# Side-chain changes in a nanobody modelled against an HsdR N-terminal domain-containing protein

Target, a type I restriction enzyme HsdR N-terminal domain-containing protein from a Saprospiraceae bacterium: MNLEKYFTFLKRNEGKIFDPIRKKWFIETKEEIVRQLMLHYLIYELKYGSGRIAVEKRIKLGNTIKRFDIVIYDLHIQPMILIECKSYTLDIKESAIYQIARYNITLKAPYLCITNGLIQNCAYINFTDMKIEKIDSLPYCISG

Starting nanobody: EVQLVESGGGLVQAGGSLRLSCVASGITIKDDFLAWYRQPPGNERDWVATIDSKLTDYADSVKGRFTVSRDNAKNTLYLQMNSLEPEDTATYYCWDFKSDIWGQGTLVTVSS

Predicted starting complex, target first:
């Protein structure tokens, strides 16, 4: 996964960065840059329709509300990929994927990814046996 | 105000066809992730069809008989229903994923 090549495609102006999913300008934090790089990768490399991508979606989990960075839905309107973006100055601990998997119990996305824009830790969850399998890449959008 | 308004329902004999429309106002649906659902009398709401900017998918019970499509110029989602069966009797709803807005529904009754 090479996010670096999308940096020149980001819409940036006076300390703000444009989000093509939410169609708004946001303060250009280091994490927001990583999120926007990831969104461009999902749309233009992996070919997901922008309408299937939710950014910072709030989901009610029992009595609490959790906000998820990026969630991609399949054509049956089920969560498919859950992605967490971190600032490119932060390291990604190996344990971080298991923390995301805990939040994912209710969402039930089979693919997980955490990235700081430089490295990515991706996994597949088999919900039948609850095993987590490291994977090298996220799935391409499959026709049909 | 954001609204989805379904129309085109009615009474039809088995084997017949209907075309449902869902007109959006207050939002542009061009690249949206949109779905048709249906609720048979006395039953829960069932997924029927989905369309995004590139792809469509259908419930097995309607595959080959129903076609979902979109007209961006008219800001309208369609469901073409062919070879209708009595089991297709339901109130049909359109739904926009991003806004989480449902239409009020249009009743389709298929008589034997």
């Amino acid at each position: 996964m090479n996010l670096e090549k999308y940096f020149t495609f980001l819409k940036r102006n006076e300390g703000k960065i444009f989000d093509p999913i939410r169609k708004k300008w946001f303060i250009e934090t280091k994490e927001e840059i990583v999120r926007q790089l990831m969104l461009h990768y999902l749309i233009y490399e992996l070919k997901y329709g922008s309408g299937r991508i939710a950014v910072e979606k709030r989901i009610k989990l029992g009595n609490t509300i959790k906000r998820f960075d990026i969630v991609i839905y399949d054509l049956h309107i089920q969560p498919m990929i859950l992605i967490e973006c971190k600032s490119y100055t932060l390291d990604i601990k190996e344990s971080a994927i298991y923390q995301i998997a805990r939040y994912n119990i209710t969402l039930k996305a089979p693919y997980l990814c955490i990235t700081n824009g430089l490295i990515q830790n991706c996994a597949y969850i088999n919900f039948t046996d609850m095993k987590i399998e490291k994977i090298d890449s996220l799935p391409y959008c499959i026709s049909g | 105000e954001v609204q989805l308004v379904e129309s085109g329902g009615g009474l039809v004999q088995a084997g017949g066809s209907l075309r449902l429309s869902c007109v959006a106002s207050g939002i542009t649906i061009k690249d949206d992730f949109l779905a048709w659902y249906r609720q048979p009398p006395g039953n829960e709401r069932d997924w029927v069809a989905t369309i995004d900017s590139k792809l469509t998918d259908y419930a097995d019970s309607v595959k080959g008989r129903f076609t979902v499509s979109r007209d961006n110029a008219k800001n309208t989602l369609y469901l073409q229903m062919n070879s209708l069966e009595p089991e297709d009797t339901a109130t049909y709803y359109c739904w926009d994923f991003k806004s989480d807005i449902w239409g009020q529904g249009t009743l389709v009754t298929v008589s034997s």

The site comprised the target stretch from Lys47 to Ala54, a second from Tyr73 to Ile77, and neighbouring residues including Ile21 and Cys141. It offered both hydrophobic side chains and the positive charge of Arg52. Numbering is sequential along each chain and follows no antibody scheme. All structures and effects were computed from predicted complexes, and none was measured. Each mutant was made from, and compared with, the working design (the best so far), initially the starting nanobody.

Mutant 1. In CDR2, aspartate 52 was changed to tyrosine and leucine 55 to phenylalanine. Asp52 had formed a salt bridge with target Arg52, while Leu55 lay against target Leu75 and Ser143. Predicted affinity fell sharply, and no reliable binding geometry emerged. Loss of the charge pair or crowding by the rings could have been responsible.

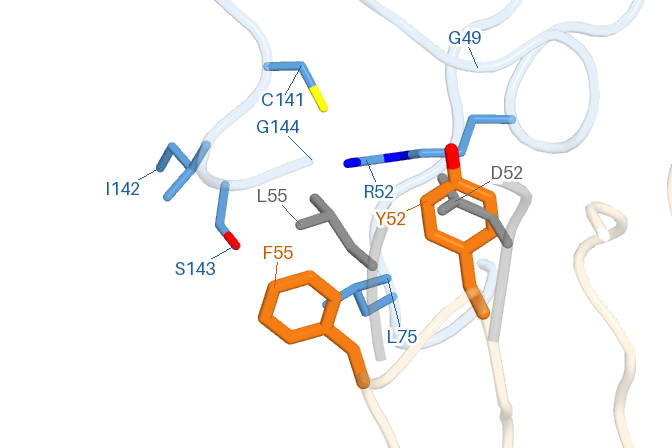
Aspartate 52 to tyrosine and leucine 55 to phenylalanine near target Arg52, Leu75 and Ser143, with old side chains gray, new ones orange and target residues blue. In every panel, a dashed line is a polar contact in that particular model; some don't hold up in repeat predictions, and the text doesn't count them.

Mutant 2. Phenylalanine 33 in CDR1 and leucine 55 were both changed to tyrosine. Phe33 had rested against target Gly51, Arg52, Leu75 and Ile77, and Leu55 shared the Leu75 contact. The mutant was predicted to bind much worse and could not be placed with confidence. Either added hydroxyl may have been costly to bury, but the changes were not separated.

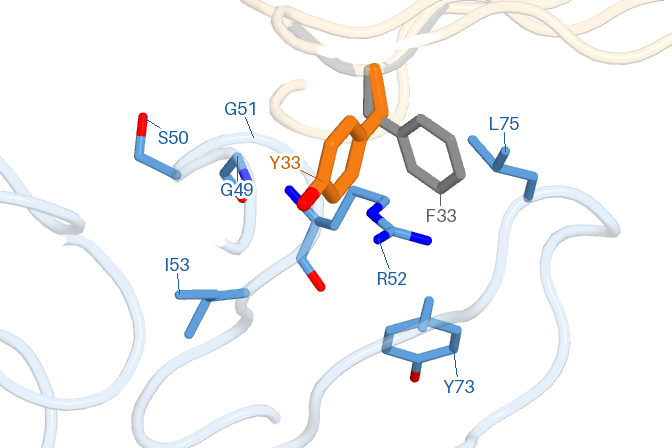
Phenylalanine 33 to tyrosine, overlaid on the working design's pose, with target Gly51, Arg52 and Leu75.

Mutant 3. Aspartate 57 in CDR2, which touched target Leu75 and hydrogen-bonded to target His76, was changed to histidine. Predicted affinity decreased. His57 kept both interactions and also packed against His76, so the contacts did not explain the decline. Removal of the negative charge was one possible cause.

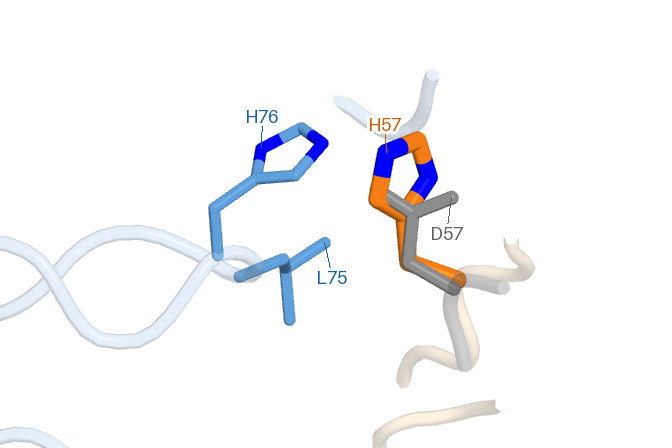
Aspartate 57 to histidine beside target Leu75 and His76.

Mutant 4. Phenylalanine 33 was changed to methionine and phenylalanine 97, in CDR3, to valine. The first ring had met target Gly51, Arg52, Leu75 and Ile77, and the second target Ala54 and Tyr73. Together the changes were predicted to weaken binding greatly, leaving the arrangement of the complex uncertain. Flexible methionine and short valine may have covered these surfaces poorly.

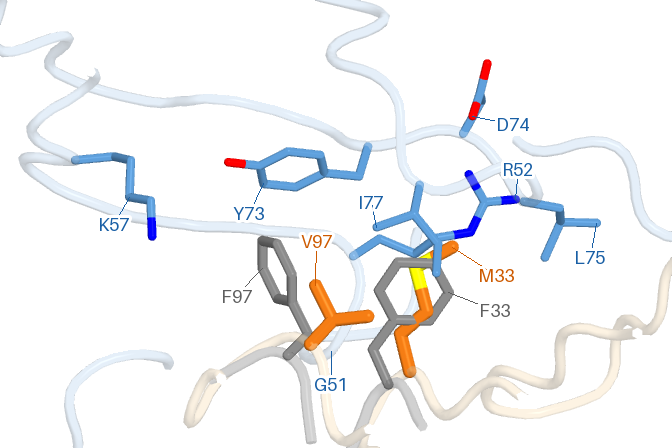
Phenylalanine 33 to methionine and phenylalanine 97 to valine, with target Arg52, Tyr73, Leu75 and Ile77.

Mutant 5. Threonine 56, a CDR2 residue that only grazed target Leu75, was changed to isoleucine. This mutant was predicted to bind worse. Ile56 remained just as peripheral, so the contacts gave no explanation. A hydrophobic side chain with little to pack against presumably offered no return for the lost hydroxyl.

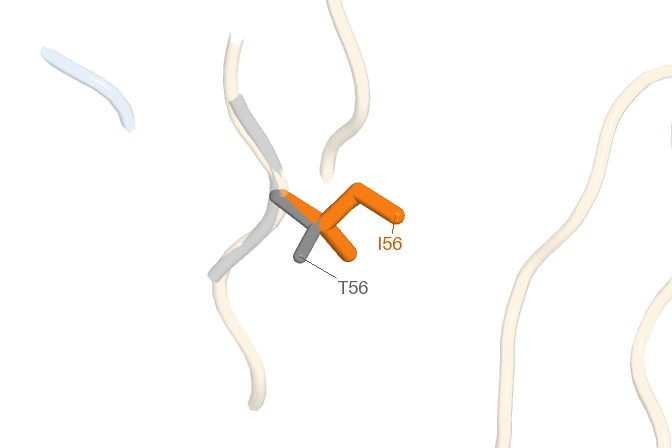
Threonine 56 to isoleucine, with no target residue near enough to be drawn.

Mutant 6. Phenylalanine 33 was changed to tyrosine and phenylalanine 97 to methionine, altering the side chains that faced target Gly51, Arg52, Leu75 and Ile77 and target Ala54 and Tyr73, respectively. A large fall in predicted affinity followed, with no dependable model of the complex. Tyr33 was shared with mutant 2, which cast suspicion on its hydroxyl, although each mutant carried a second change.

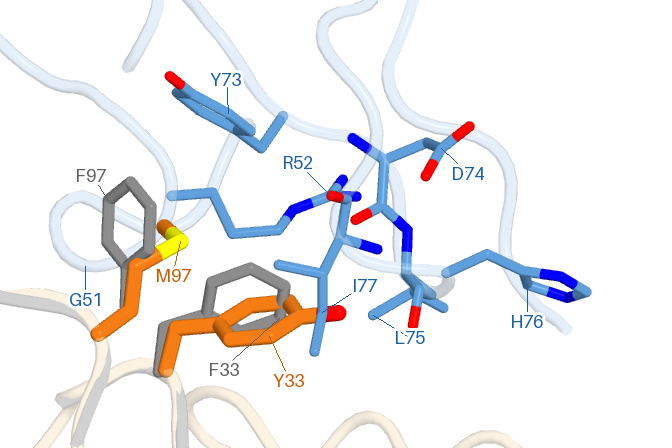
Phenylalanine 33 to tyrosine and phenylalanine 97 to methionine, overlaid on the working design's pose, with target Arg52, Tyr73, Leu75 and Ile77.

Mutant 7. Leucine 55, next to target Leu75 and Ser143, was changed to valine, and phenylalanine 97, next to target Ala54 and Tyr73, to leucine. Predicted affinity decreased steeply, and the nanobody's position was unresolved. Both replacements were hydrophobic, suggesting that shape also mattered at one or both positions.

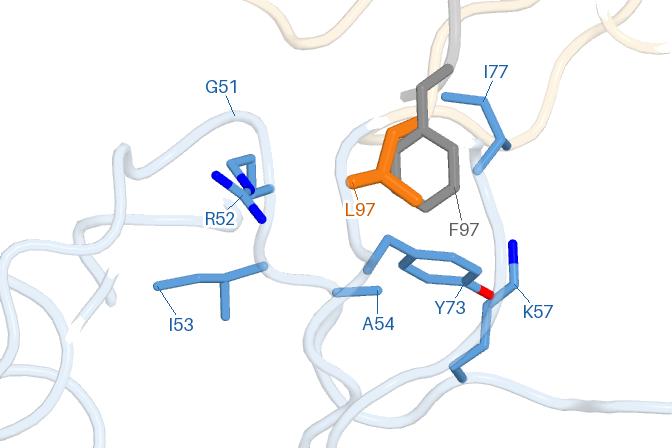
Phenylalanine 97 to leucine near target Ala54, Tyr73 and Ile77.

Mutant 8. Aspartate 52, the salt-bridge partner of target Arg52, was changed to tryptophan. This alone was predicted to weaken binding severely, and no credible pose was found. An aromatic ring can stack on arginine, but here, as perhaps in mutant 1, it appeared a poor substitute for a compact carboxylate.

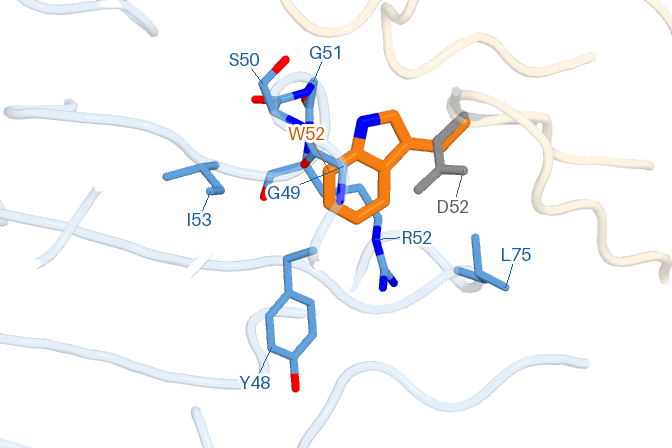
Aspartate 52 to tryptophan, overlaid on the working design's pose, with target Gly51, Arg52 and Leu75.

Mutant 9. Phenylalanine 33, in contact with target Gly51, Arg52, Leu75 and Ile77, was changed to glutamate. The mutant was predicted to bind far worse, and its orientation was uncertain. Despite the nearby arginine, the position probably required a nonpolar group, since a carboxylate beside leucine and isoleucine would lose water with little compensation.

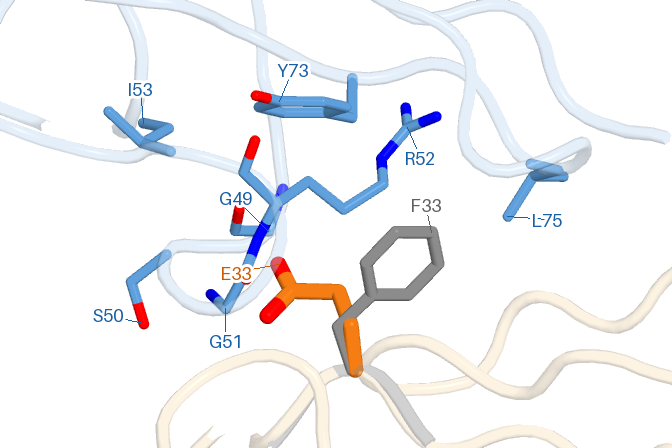
Phenylalanine 33 to glutamate, overlaid on the working design's pose, with target Gly51, Arg52 and Leu75.

Mutant 10. Leucine 55 and aspartate 57 were each changed to proline. Both had touched target Leu75, with Leu55 also reaching Ser143 and Asp57 bonding to His76. Predicted affinity fell a long way, and the complex was not modelled convincingly. Proline restricts the backbone and lacks an amide hydrogen, so either change may have distorted CDR2.

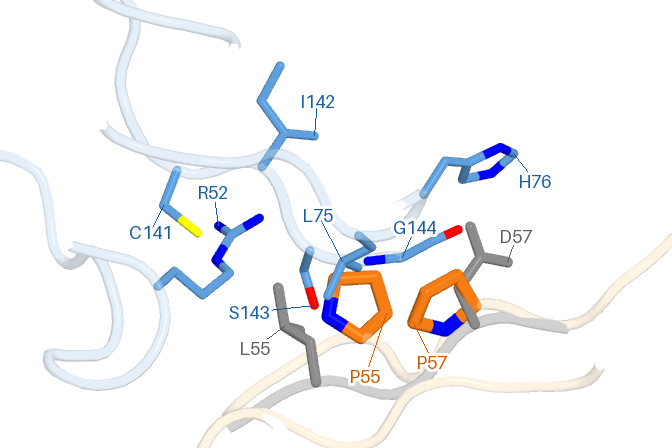
Leucine 55 to proline and aspartate 57 to proline, overlaid on the working design's pose, with target Leu75, His76 and Ser143.

Mutant 11. Aspartate 57, with its contact to target Leu75 and hydrogen bond to target His76, was changed to glutamate. Predicted affinity rose, and this became the working design. Glu57 lay against both Leu75 and His76 without the hydrogen bond. Since histidine had kept that bond and fared worse, longer reach combined with negative charge seemed the likelier advantage.

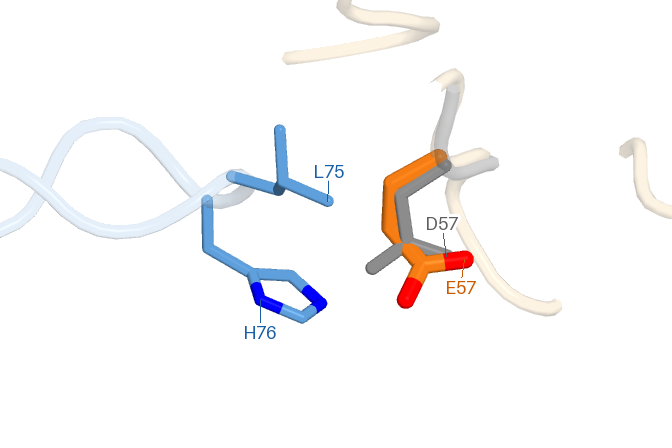
Aspartate 57 to glutamate beside target Leu75 and His76.

Mutant 12. Aspartate 31 in CDR1 was changed to serine and leucine 55 to valine. Asp31 had only brushed target Gly51, and Leu55 now sat against target Leu75 and Ile142. The pair was predicted to weaken binding greatly and yielded no trustworthy pose. As in mutant 7, valine's branching close to the backbone may have strained CDR2, though its effect was not isolated.

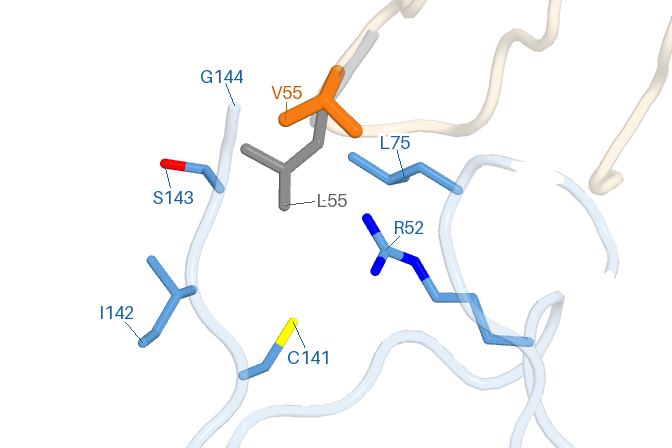
Leucine 55 to valine near target Leu75, Ile142 and Ser143.

Mutant 13. Phenylalanine 33 was changed to leucine and leucine 55 to glycine. Phe33 had contacted target Gly51, Arg52, Leu75 and Ile77, and Leu55 target Leu75 and Ile142. The mutant was predicted to bind better and replaced the working design, retaining Glu57. Leu33 kept its predecessor's partners except Leu75, while Gly55 only skimmed target Arg52 and Leu75. Elsewhere, nanobody Asp31 gained a backbone-to-backbone hydrogen bond with target Gly51, Asp52 met target Leu75, and Lys54 met target Tyr48. Reduced bulk and a freer backbone may together have let the loops settle closer.

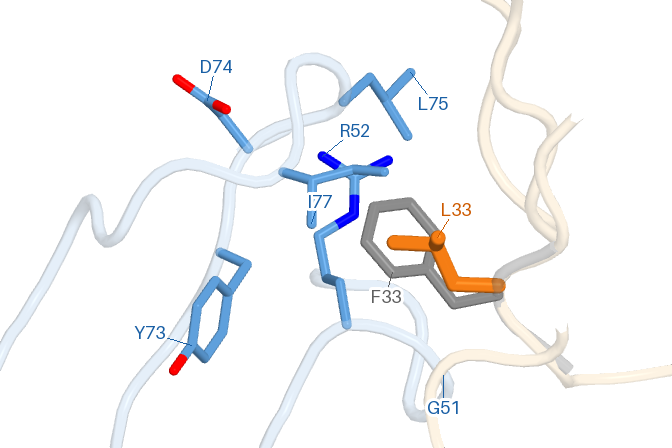
Phenylalanine 33 to leucine, with target Gly51, Arg52, Leu75 and Ile77.

Mutant 14. Leucine 33, lying against target Gly51, Arg52 and Ile77, was changed to isoleucine. Predicted affinity decreased sharply, and no well-defined complex was obtained. The two residues are isomers, so shape was the probable cause: isoleucine branches nearer the backbone than either leucine or phenylalanine.

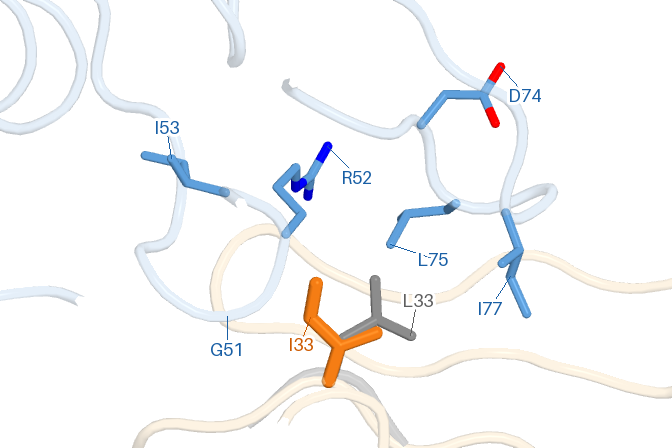
Leucine 33 to isoleucine, overlaid on the working design's pose, with target Gly51, Arg52 and Ile77.

Mutant 15. In CDR3, tryptophan 95 was changed to valine and lysine 98 to asparagine. Trp95 had leaned on target Ile77, whereas Lys98 made only glancing contact with target Ile21, Ser50 and Gly51. The combination was predicted to weaken binding. Val95 had no persistent partner, while Asn98 touched target Gly51 and hydrogen-bonded to its backbone. Nanobody Phe97 reached target Ile77, and Asp52 exchanged packing with target Leu75 for packing with Arg52. Loss of the large indole plausibly outweighed these gains.

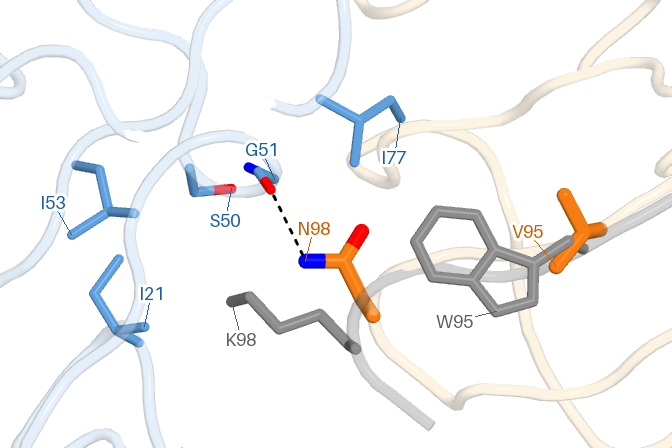
Tryptophan 95 to valine and lysine 98 to asparagine, with target Ile21, Ser50, Gly51 and Ile77.

Mutant 16. Leucine 33 was changed to glutamate and glycine 55 back to leucine. Leu33 had adjoined target Gly51, Arg52 and Ile77, and Gly55 had scarcely reached Arg52 and Leu75. The mutant was predicted to bind much worse, with its placement in doubt. Glu33 had been enough for such a loss in mutant 9, so little could be inferred about Leu55.

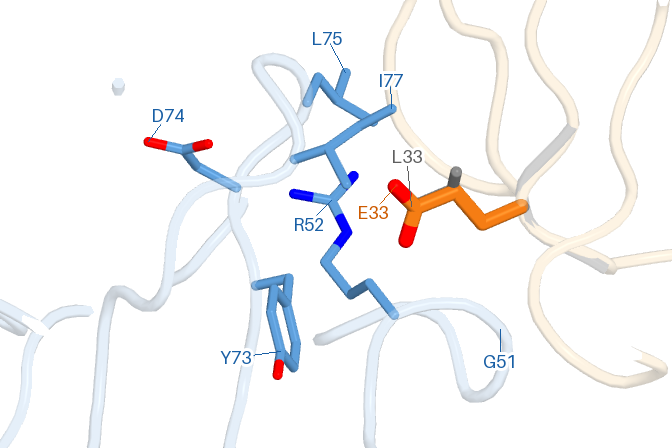
Leucine 33 to glutamate, overlaid on the working design's pose, with target Arg52, Leu75 and Ile77.

Mutant 17. Leucine 33, the neighbour of target Gly51, Arg52 and Ile77, was changed back to phenylalanine, with Gly55 retained. Predicted affinity fell. The ring kept those partners and added target Tyr73 and Leu75, but nanobody Asp52 lost its contact with Leu75. The extra bulk may have hindered a close fit. This comparison isolated leucine's advantage at position 33 in the presence of Gly55.

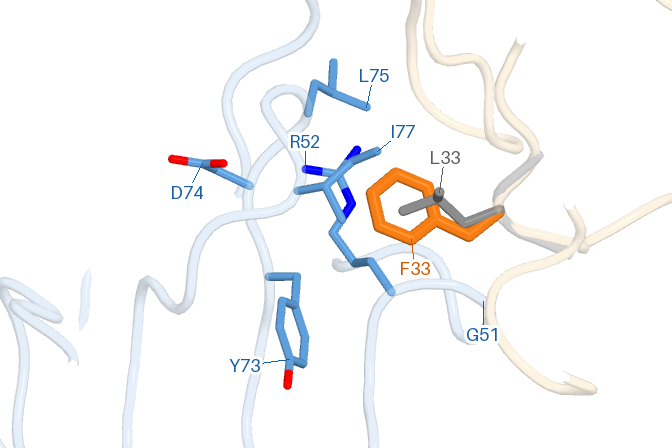
Leucine 33 to phenylalanine, with target Gly51, Arg52, Tyr73, Leu75 and Ile77.

The best design overall was mutant 13, which combined phenylalanine 33 to leucine, leucine 55 to glycine and aspartate 57 to glutamate. It was predicted to bind far better than the starting nanobody, and its interface was modelled with confidence.

Final nanobody: EVQLVESGGGLVQAGGSLRLSCVASGITIKDDLLAWYRQPPGNERDWVATIDSKGTEYADSVKGRFTVSRDNAKNTLYLQMNSLEPEDTATYYCWDFKSDIWGQGTLVTVSS

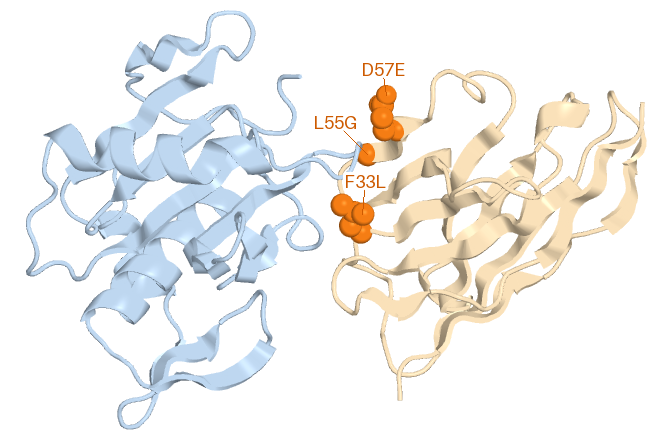
The whole final complex, with the target pale blue, the nanobody pale orange and side chains differing from the start shown as orange spheres.

For this target, the predictions favored close-fitting nonpolar cover around Ile77, supplied by nanobody Leu33, Trp95 and framework Tyr37, with Phe97 against target Ala54 and Tyr73. Position 33 did best with leucine, ahead of phenylalanine and far ahead of isoleucine, and it tolerated glutamate poorly. Replacements of Trp95 and Phe97 all fared worse, although only paired changes were examined.

Acidic side chains were favored at two CDR2 positions: a compact aspartate at 52 to pair with target Arg52, and glutamate at 57 to lie along target Leu75 and His76. Glycine at 55 suited the final design, but its own contribution was not established. The modelled interface also included hydrogen bonds from nanobody Asp31 and Thr50 to the target backbone at Gly51 and Leu75, respectively, framework Trp47 against target His76, and Lys54 against target Tyr48, Gly49 and Cys141. The predictions argued against aromatic bulk at 52, isoleucine at 56 and histidine at 57, and, less directly, against tyrosine at 33, valine at 55 and prolines in CDR2. Fit and well-placed charge appeared to matter more than side-chain size.